# Shaping a minibinder against an FBD domain-containing protein

The target is an FBD domain-containing protein from Fagales, or possibly one domain of it: MVPNIQSRQALTYAVEVAELLPHMPIFKNLEYLAFDESLVNLDSVALLKILQKSPCLKTMEFYGEINLSLDCERNDRILDPVPPCFLSQLNCIKVCNYEGDEKELSAVKILLKNAVALDKMVITCSHHFVEDLENLKKVHEQLLKLRRGSKHCELVFDLYLS

The starting binder has 66 residues: MKSYYGTIKYKPIKSDSDAEPGIYDLEVEEGVDDDGDKTTTYTFEYTDPDGQSYLLTLTITEKEVD

Predicted starting complex, target first:
Amino acid sequence: MVPNIQSRQALTYAVEVAELLPHMPIFKNLEYLAFDESLVNLDSVALLKILQKSPCLKTMEFYGEINLSLDCERNDRILDPVPPCFLSQLNCIKVCNYEGDEKELSAVKILLKNAVALDKMVITCSHHFVEDLENLKKVHEQLLKLRRGSKHCELVFDLYLS
Amino acid sequence: MKSYYGTIKYKPIKSDSDAEPGIYDLEVEEGVDDDGDKTTTYTFEYTDPDGQSYLLTLTITEKEVD
């Protein structure tokens, strides 16, 4: 099958963008990375580049919402190639204030699939779930069904009560 | 023993309609935070394929671990 021309042009362009940051150093001693913002786009080329330059990263912590582009034809290509830290050193991912929407579930799914050395993923649901325990149960069941690239990964599911 | 902690911030900024996607204007600044720990801050602009631009700030802090 011949790929869509628009898809080929997008792939070529993404490769060219990735090549525009040749001077970023290797963060060889970086062990912990926090995403201190309201929204993190997981399909960002800049994020992938930072992760590729962080071979010893052990922990990632997301304080805000994690997002994927809904119109991205390459959802299965996010984190491709898989950053080296995902293959050996990354053993903990923390997701705070989880809201349970489709974009967040998709982002967690991709993280669990690709972090093959992961010991633990901690998902802390936002406070408003206290008033909707049926939805909390549904969200928990959705997360439990996700495929884990790491066979020893523990999923810790918690409710943030402030 | 020393450990290194990073914080990333994505801040949407006004897009130039003619801007090419890419990563631009990398600046590196060394400093010290309020706790007295050494920092290195990498600041750059990222424009995604849809034309939306962001100011990215990666701050790496050196901490004593024990």

The binder's first strand pairs with the target strand spanning Tyr32 to Phe35. Its other strands cover a hydrophobic patch that includes target Met24, Phe27, Ala46 and Ile50, bordered by Ser44 at the start of a helix. All structures and changes in binding here are computed, not measured. Edits always refer to the binder.

## 1. p.Gly6Glu

Binder Gly6, in the first strand, makes backbone hydrogen bonds with target Tyr32 and Ala34. If the binder takes on glutamate here, its predicted engagement is greatly impaired. No reliable pose emerges, perhaps because the paired strands leave no room for a side chain.

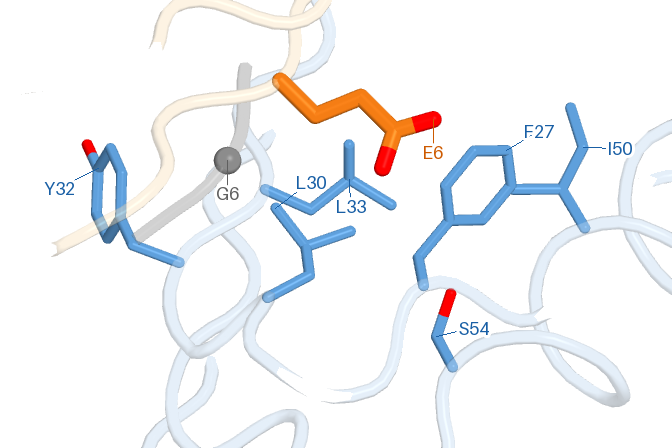
The p.Gly6Glu edit near target Tyr32 and Leu33, with the old residue gray, the new orange and the target blue. Each close-up shows one of several predicted models, with close polar atoms joined by dashes; a bond that most other predictions lack is treated as absent in the text.

## 2. p.Thr7Val and p.Tyr46Glu

Binder Thr7 touches target Asp36, while third-strand Tyr46 lies against target Ser44 to Ala46, hydrogen-bonding to Val45's backbone. As I read the prediction, this pair is a large gain for binding, and both edits carry forward.

The pose shifts, and Val7 only grazes the target. Glu46 hydrogen-bonds to target Ser44 and the backbones of Val45 and Ala46. A carboxylate plausibly suits the exposed amides at this helix's start, though neither edit is tested alone.

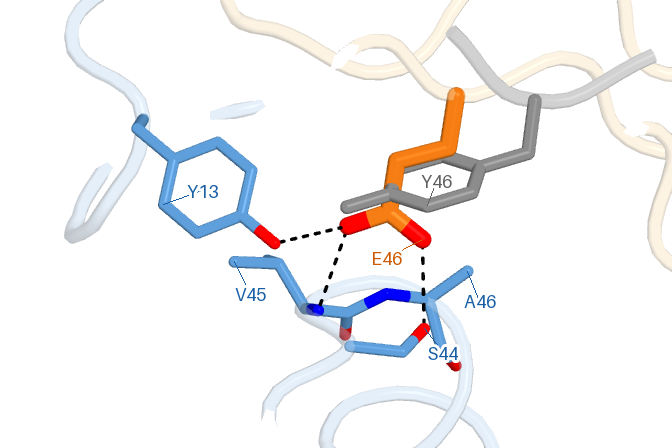
The p.Tyr46Glu edit beside target Ser44, Val45 and Ala46.

## 3. p.Gly22Glu and p.Leu58Gln

Binder Gly22 has no lasting contact; fourth-strand Leu58 rests on target Phe27 and Ile50. There is reason to expect that these edits make binding much weaker. In a shifted pose, Glu22 brushes target Val17 and Gln58 keeps leucine's partners. Burying a polar amide there may be costly.

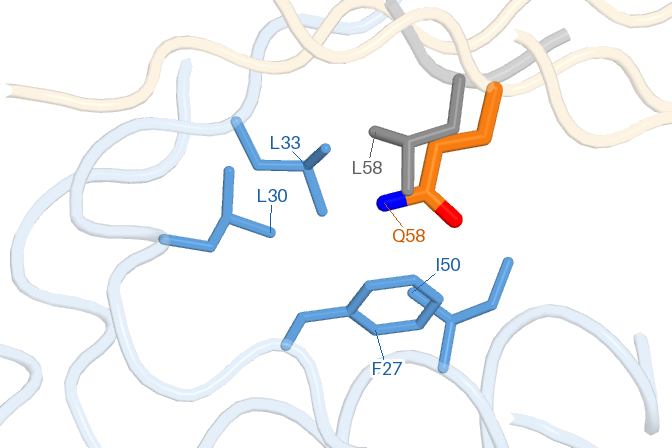
The p.Leu58Gln edit beside target Phe27 and Ile50.

## 4. p.Leu58Phe

Binder Leu58, against target Phe27 and Ile50, now changes alone. Phenylalanine makes for a better predicted binder and is kept. The ring retains both partners and adds target Leu30 and Leu33, probably filling the hydrophobic hollow more completely.

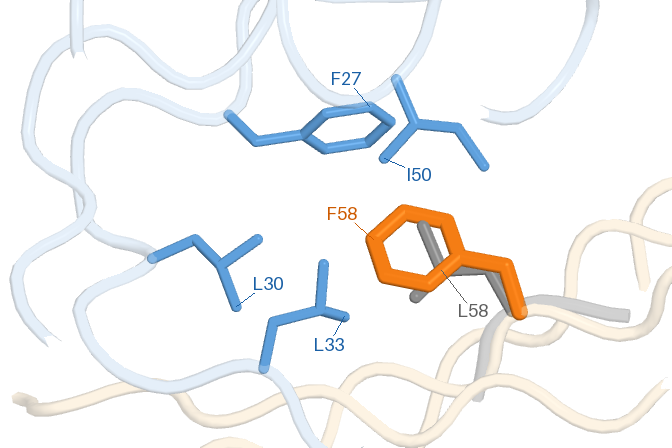
The p.Leu58Phe edit among target Phe27, Leu30, Leu33 and Ile50.

## 5. p.Glu27Thr and p.Leu56Tyr

Binder Glu27 lacks a steady partner; fourth-strand Leu56 touches target Ala46 and Leu47. This mutant's modelled binding underperforms the best design so far. Thr27 stays unengaged, while Tyr56 hydrogen-bonds to target Ser44 but loses Leu47, possibly a poor exchange for snug aliphatic packing.

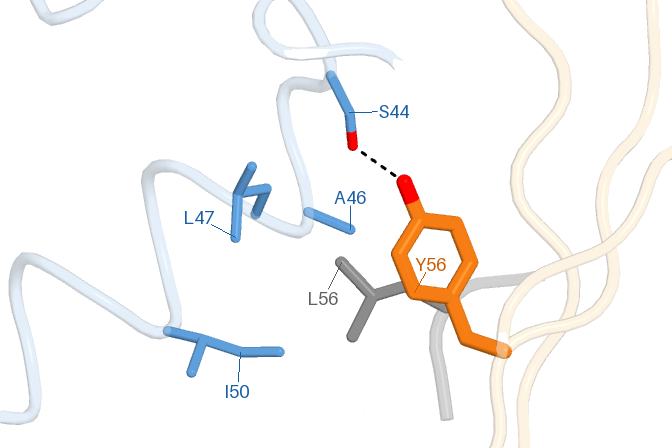
The p.Leu56Tyr edit near target Ser44, Ala46 and Leu47.

## 6. p.Pro12Phe and p.Leu56Tyr

Binder Pro12 sits off the interface, and Leu56 again starts against target Ala46 and Leu47. The pair appears to impair predicted binding. Phe12 finds no partner, and Tyr56 repeats its exchange. Two setbacks sharing this tyrosine make it the likelier cause.

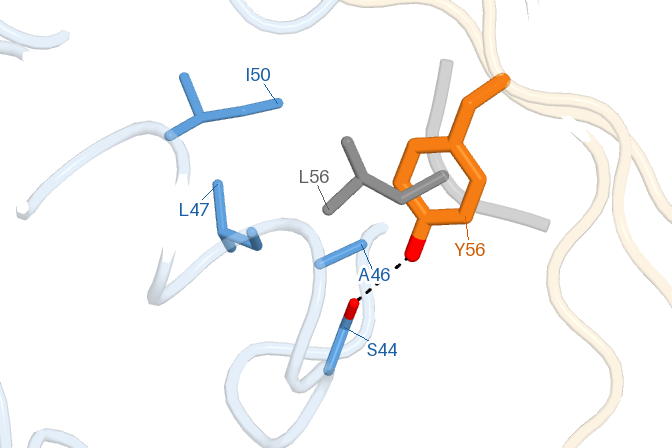
The p.Leu56Tyr edit beside target Ala46, Leu47 and Ile50.

## 7. p.Tyr24Phe and p.Phe44Trp

Binder Tyr24 makes no lasting contact; third-strand Phe44 meets target Met24, Ala46 and Ile50. If the binder takes on both edits, its engagement is expected to suffer greatly. Phe24 remains unengaged and Trp44 keeps the same partners, so the contacts explain little. The indole may be too bulky.

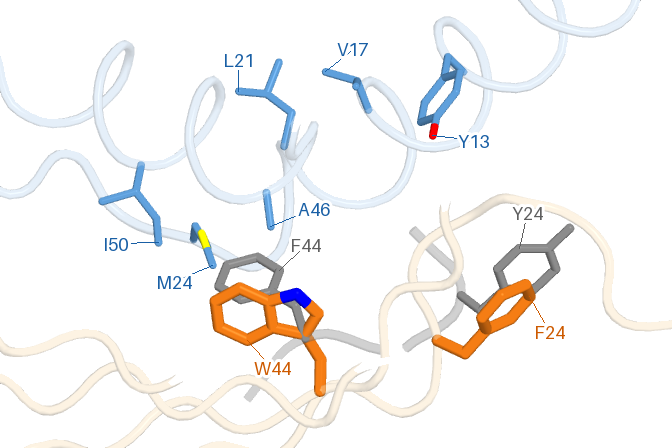
The p.Phe44Trp and p.Tyr24Phe edits with target Met24, Ala46 and Ile50.

## 8. p.Tyr10Pro

In the binder's first strand, Tyr10 lies along target Leu39, Val40, Asn41 and Ser44, hydrogen-bonding to Ser38 and Asn41. The way I see it, proline is a large predicted loss for binding. Pro10 touches only target Ser38, suggesting that this loop needs tyrosine's reach.

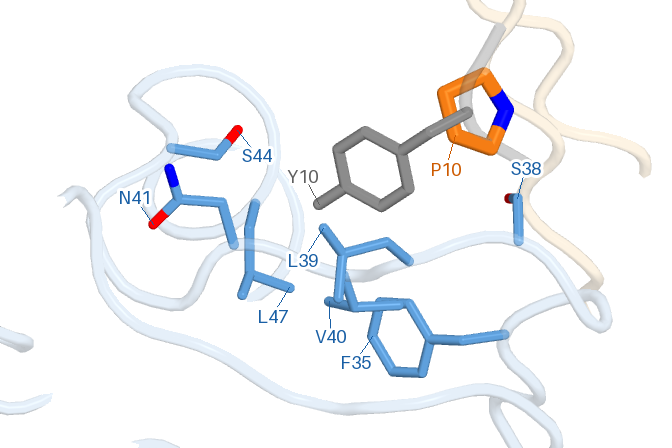
The p.Tyr10Pro edit beside target Ser38 to Asn41.

## 9. p.Tyr4Ile, p.Phe44Lys, p.Glu45Asp and p.Phe58Leu

Binder Tyr4 touches target Asn29, while binder Phe44 and Phe58 cover the hydrophobic patch and Glu45 has no steady partner. There is reason to expect much weaker binding from this mutant.

Ile4 adds target Leu30, and Asp45 stays unengaged. Lys44 retains only target Met24, and Leu58 loses target Leu30 and Leu33. Thinner hydrophobic packing is the likely cost, though no single edit can be blamed.

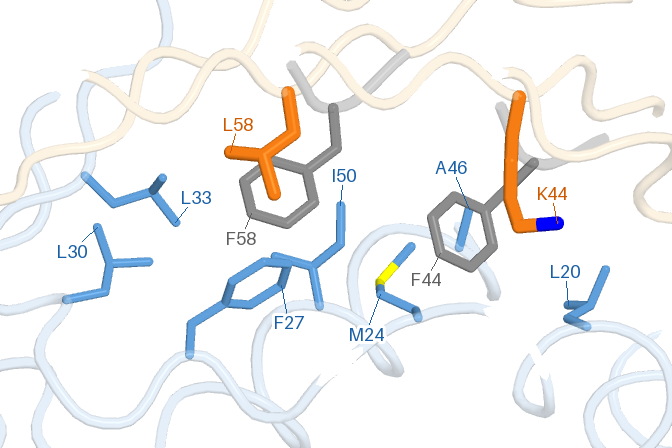
The p.Phe58Leu and p.Phe44Lys edits with target Met24, Phe27 and Ile50.

## 10. p.Phe44Arg and p.Pro49Arg

Binder Phe44 contacts target Met24, Ala46 and Ile50; Pro49, in a binder loop, touches target Arg74. The two arginines make for a worse predicted binder. Arg44 merely skims target Ala46, and Arg49 forms a salt bridge with target Asp43 but approaches target Arg77. Lost packing and repulsion may outweigh the bridge.

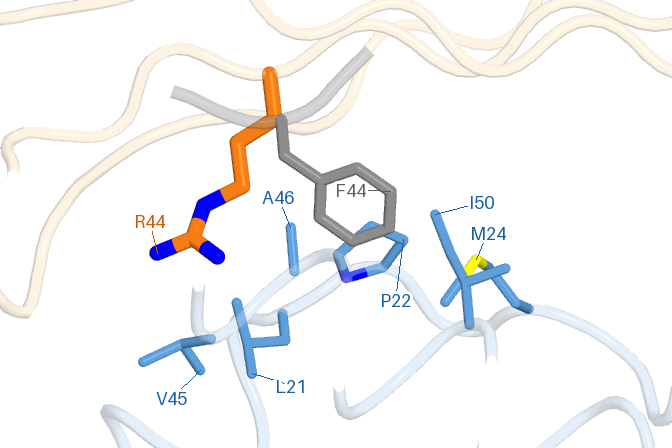
The p.Phe44Arg edit near target Met24, Ala46 and Ile50.

## 11. p.Tyr10Leu

Binder Tyr10 spans the target loop between Ser38 and Ser44. This mutant's computed binding falls short of the best design so far. Leu10 touches only target Asn41 and loses both hydrogen bonds, so hydrophobicity alone seems insufficient here.

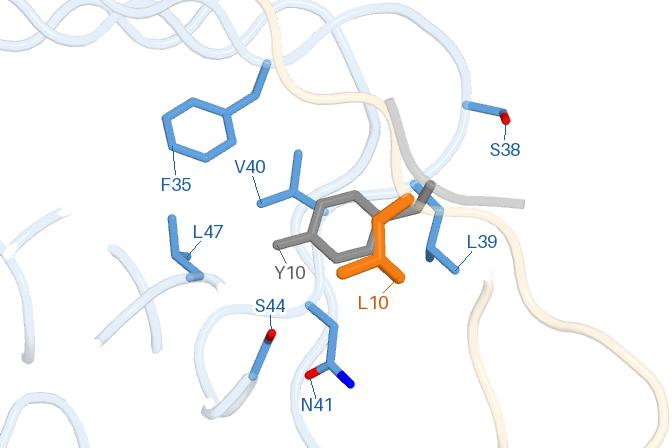
The p.Tyr10Leu edit beside target Val40, Asn41 and Ser44.

## 12. p.Leu56Phe and p.Phe58Ile

Binder Leu56 meets target Ala46 and Leu47; Phe58 meets target Phe27, Leu30, Leu33 and Ile50. These edits appear to impair predicted binding severely. Phe56 loses target Leu47, Ile58 loses target Leu30 and Leu33, and binder Tyr10 sheds several loop contacts. Side-chain shape probably matters even when everything stays nonpolar.

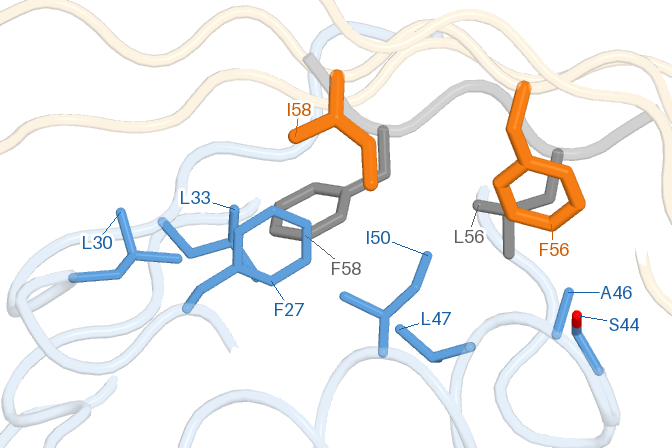
The p.Phe58Ile and p.Leu56Phe edits with target Leu30, Leu33 and Leu47.

## 13. p.Gly6Ala, p.Ile8Asn, p.Ile23Val and p.Glu46Lys

Binder Gly6 and Ile8 pair with the target strand, Ile23 touches target Val17, Leu21, Val45 and Ala46, and binder Glu46 caps the target helix. If the binder takes on all four edits, its predicted engagement drops sharply. No dependable pose remains; disturbed strand pairing is one possible cause among several.

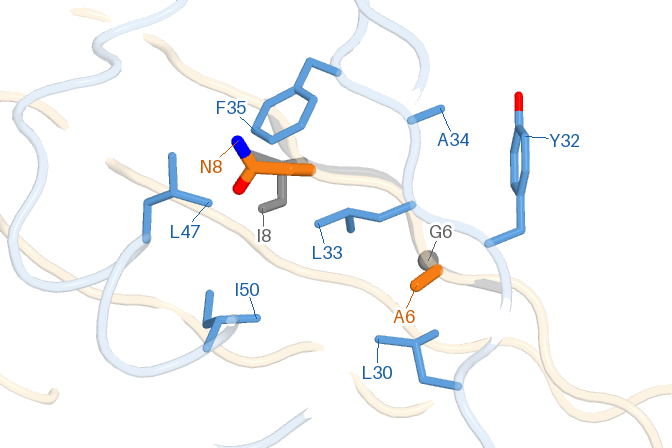
The p.Ile8Asn and p.Gly6Ala edits, laid onto the earlier design's pose, near target Tyr32 to Phe35.

## 14. p.Glu46Lys and p.Ile60Val

Binder Glu46 hydrogen-bonds to target Ser44, Val45 and Ala46; fourth-strand Ile60 touches target Phe27. I read this pair as a large loss for predicted binding. Val60 keeps its partner, but Lys46 retains only the bond to target Ser44. A positive charge probably suits the helix's amino end poorly.

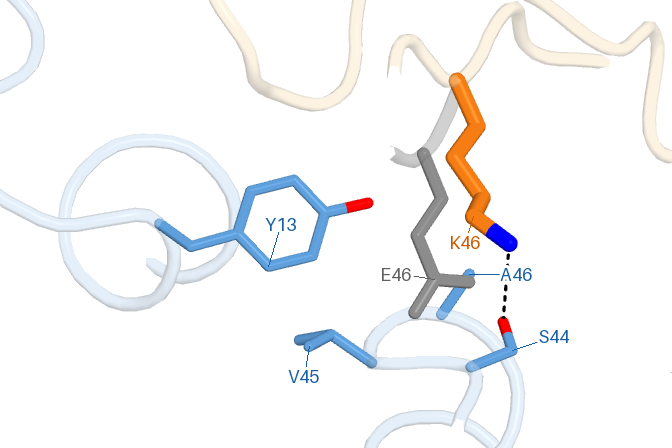
The p.Glu46Lys edit beside target Ser44, Val45 and Ala46.

## 15. p.Leu26Val

Binder Leu26, in the second strand, grazes target Leu20. There is reason to expect that valine leaves binding about the same, and it is not kept. Val26 meets target Pro22 while binder Ile23 loses target Val17, perhaps an even trade.

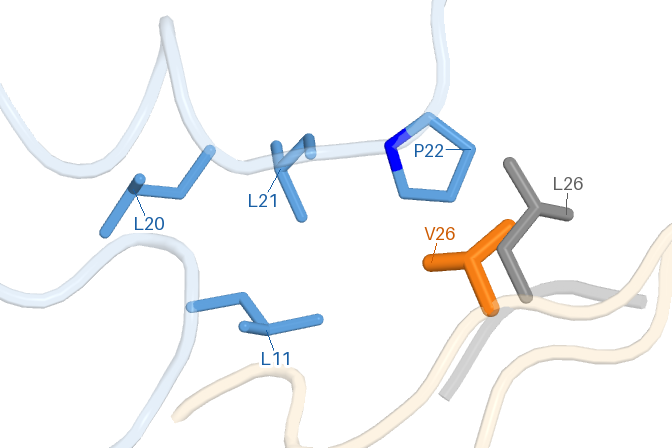
The p.Leu26Val edit near target Leu20, Leu21 and Pro22.

## 16. p.Ser3Glu, p.Tyr10Leu, p.Tyr24Ser and p.Asp48His

Binder Ser3 and Tyr24 lack steady partners, Tyr10 lines the target loop, and Asp48 brushes target Asn41. Together, these edits make for a worse binder in the model. Glu3 and Ser24 stay unengaged, His48 skims target Asp43 and Ser44, and Leu10 hardly reaches the loop. Mutant 11 suggests that losing Tyr10 could suffice.

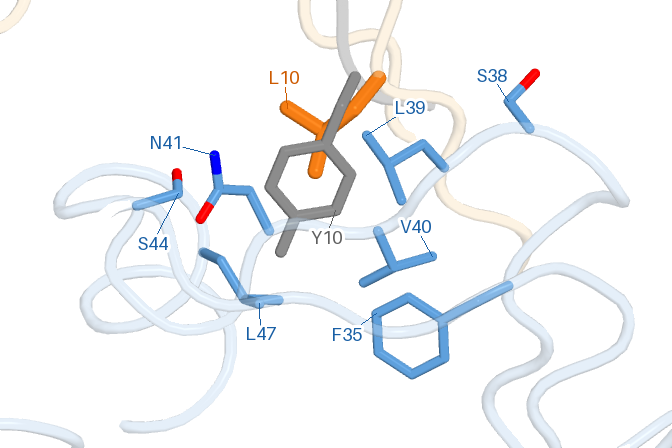
The p.Tyr10Leu edit near target Leu39, Val40 and Asn41.

## 17. p.Leu26Val, p.Glu27Thr, p.Asp50Asn and p.Tyr54Phe

Binder Leu26 grazes target Leu20, and binder Glu27 is unengaged. In a binder loop, Asp50 forms a salt bridge with target Arg74; fourth-strand Tyr54 brushes target Asn41 and Asn67. This mutant's predicted binding outperforms the best design so far, and all four edits are kept.

Val26 settles against target Leu21, Thr27 stays free, Asn50 hydrogen-bonds to the backbone of target Ser69, and Phe54 meets target Ser44. Binder Asp48 and Pro49 also gain target Ser69 and Leu70, respectively. Better seating of this loop may explain the gain, but the credit cannot be divided.

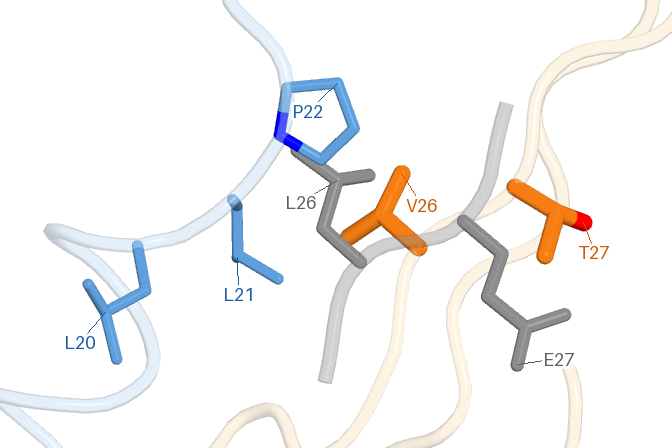
The p.Leu26Val and p.Glu27Thr edits with target Leu20, Leu21 and Pro22.

## 18. p.Tyr10Pro and p.Thr43Ile

Binder Tyr10 contacts target Ser38, Val40, Asn41 and Ser44; binder Thr43 has no steady partner. The pair appears to impair computed binding. Ile43 stays unengaged. Pro10 keeps target Val40 and the backbone bond to Ser38 but loses Asn41 and Ser44, again pointing to tyrosine's reach.

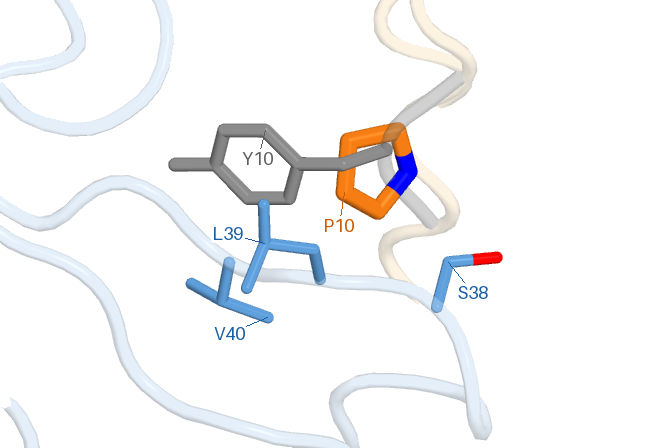
The p.Tyr10Pro edit near target Ser38, Leu39 and Val40, with the old binder laid onto the new pose.

## What this target wants

Mutant 17 is the best design overall, with far better predicted binding than the start. It carries p.Thr7Val, p.Leu26Val, p.Glu27Thr, p.Tyr46Glu, p.Asp50Asn, p.Tyr54Phe and p.Leu58Phe.

Its sequence is: MKSYYGVIKYKPIKSDSDAEPGIYDVTVEEGVDDDGDKTTTYTFEETDPNGQSFLLTFTITEKEVD

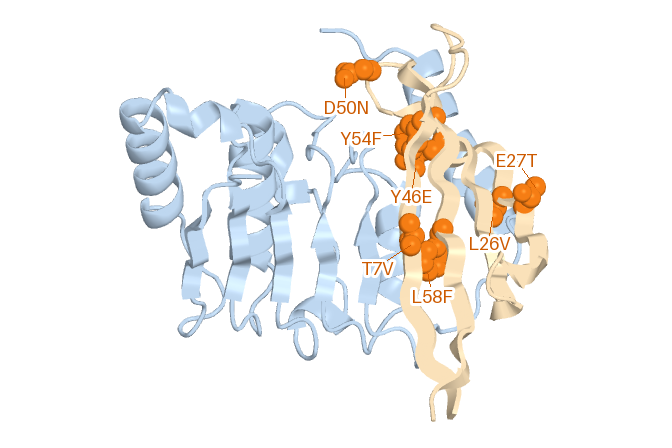
The final complex, with the target pale blue, the binder pale orange and side chains that differ from the start as orange spheres.

The predictions favor a binder that pairs with the target strand through Gly6 and Ile8, then reaches the adjoining loop with Tyr10's ring and hydroxyl. Over the hydrophobic patch, they favor closely fitted nonpolar side chains: binder Phe44, Leu56 and especially Phe58, whose benefit is isolated. At the polar rim, they favor binder Glu46 capping the helix and a loop seated against target Ser69 and Leu70, although both lessons come from combined edits.

On the binder, they disfavor glutamate at position 6 and proline or leucine at 10. Less directly, they argue against positive charge at 44 or 46, tryptophan at 44, aromatic rings at 56, and smaller or polar side chains at 58.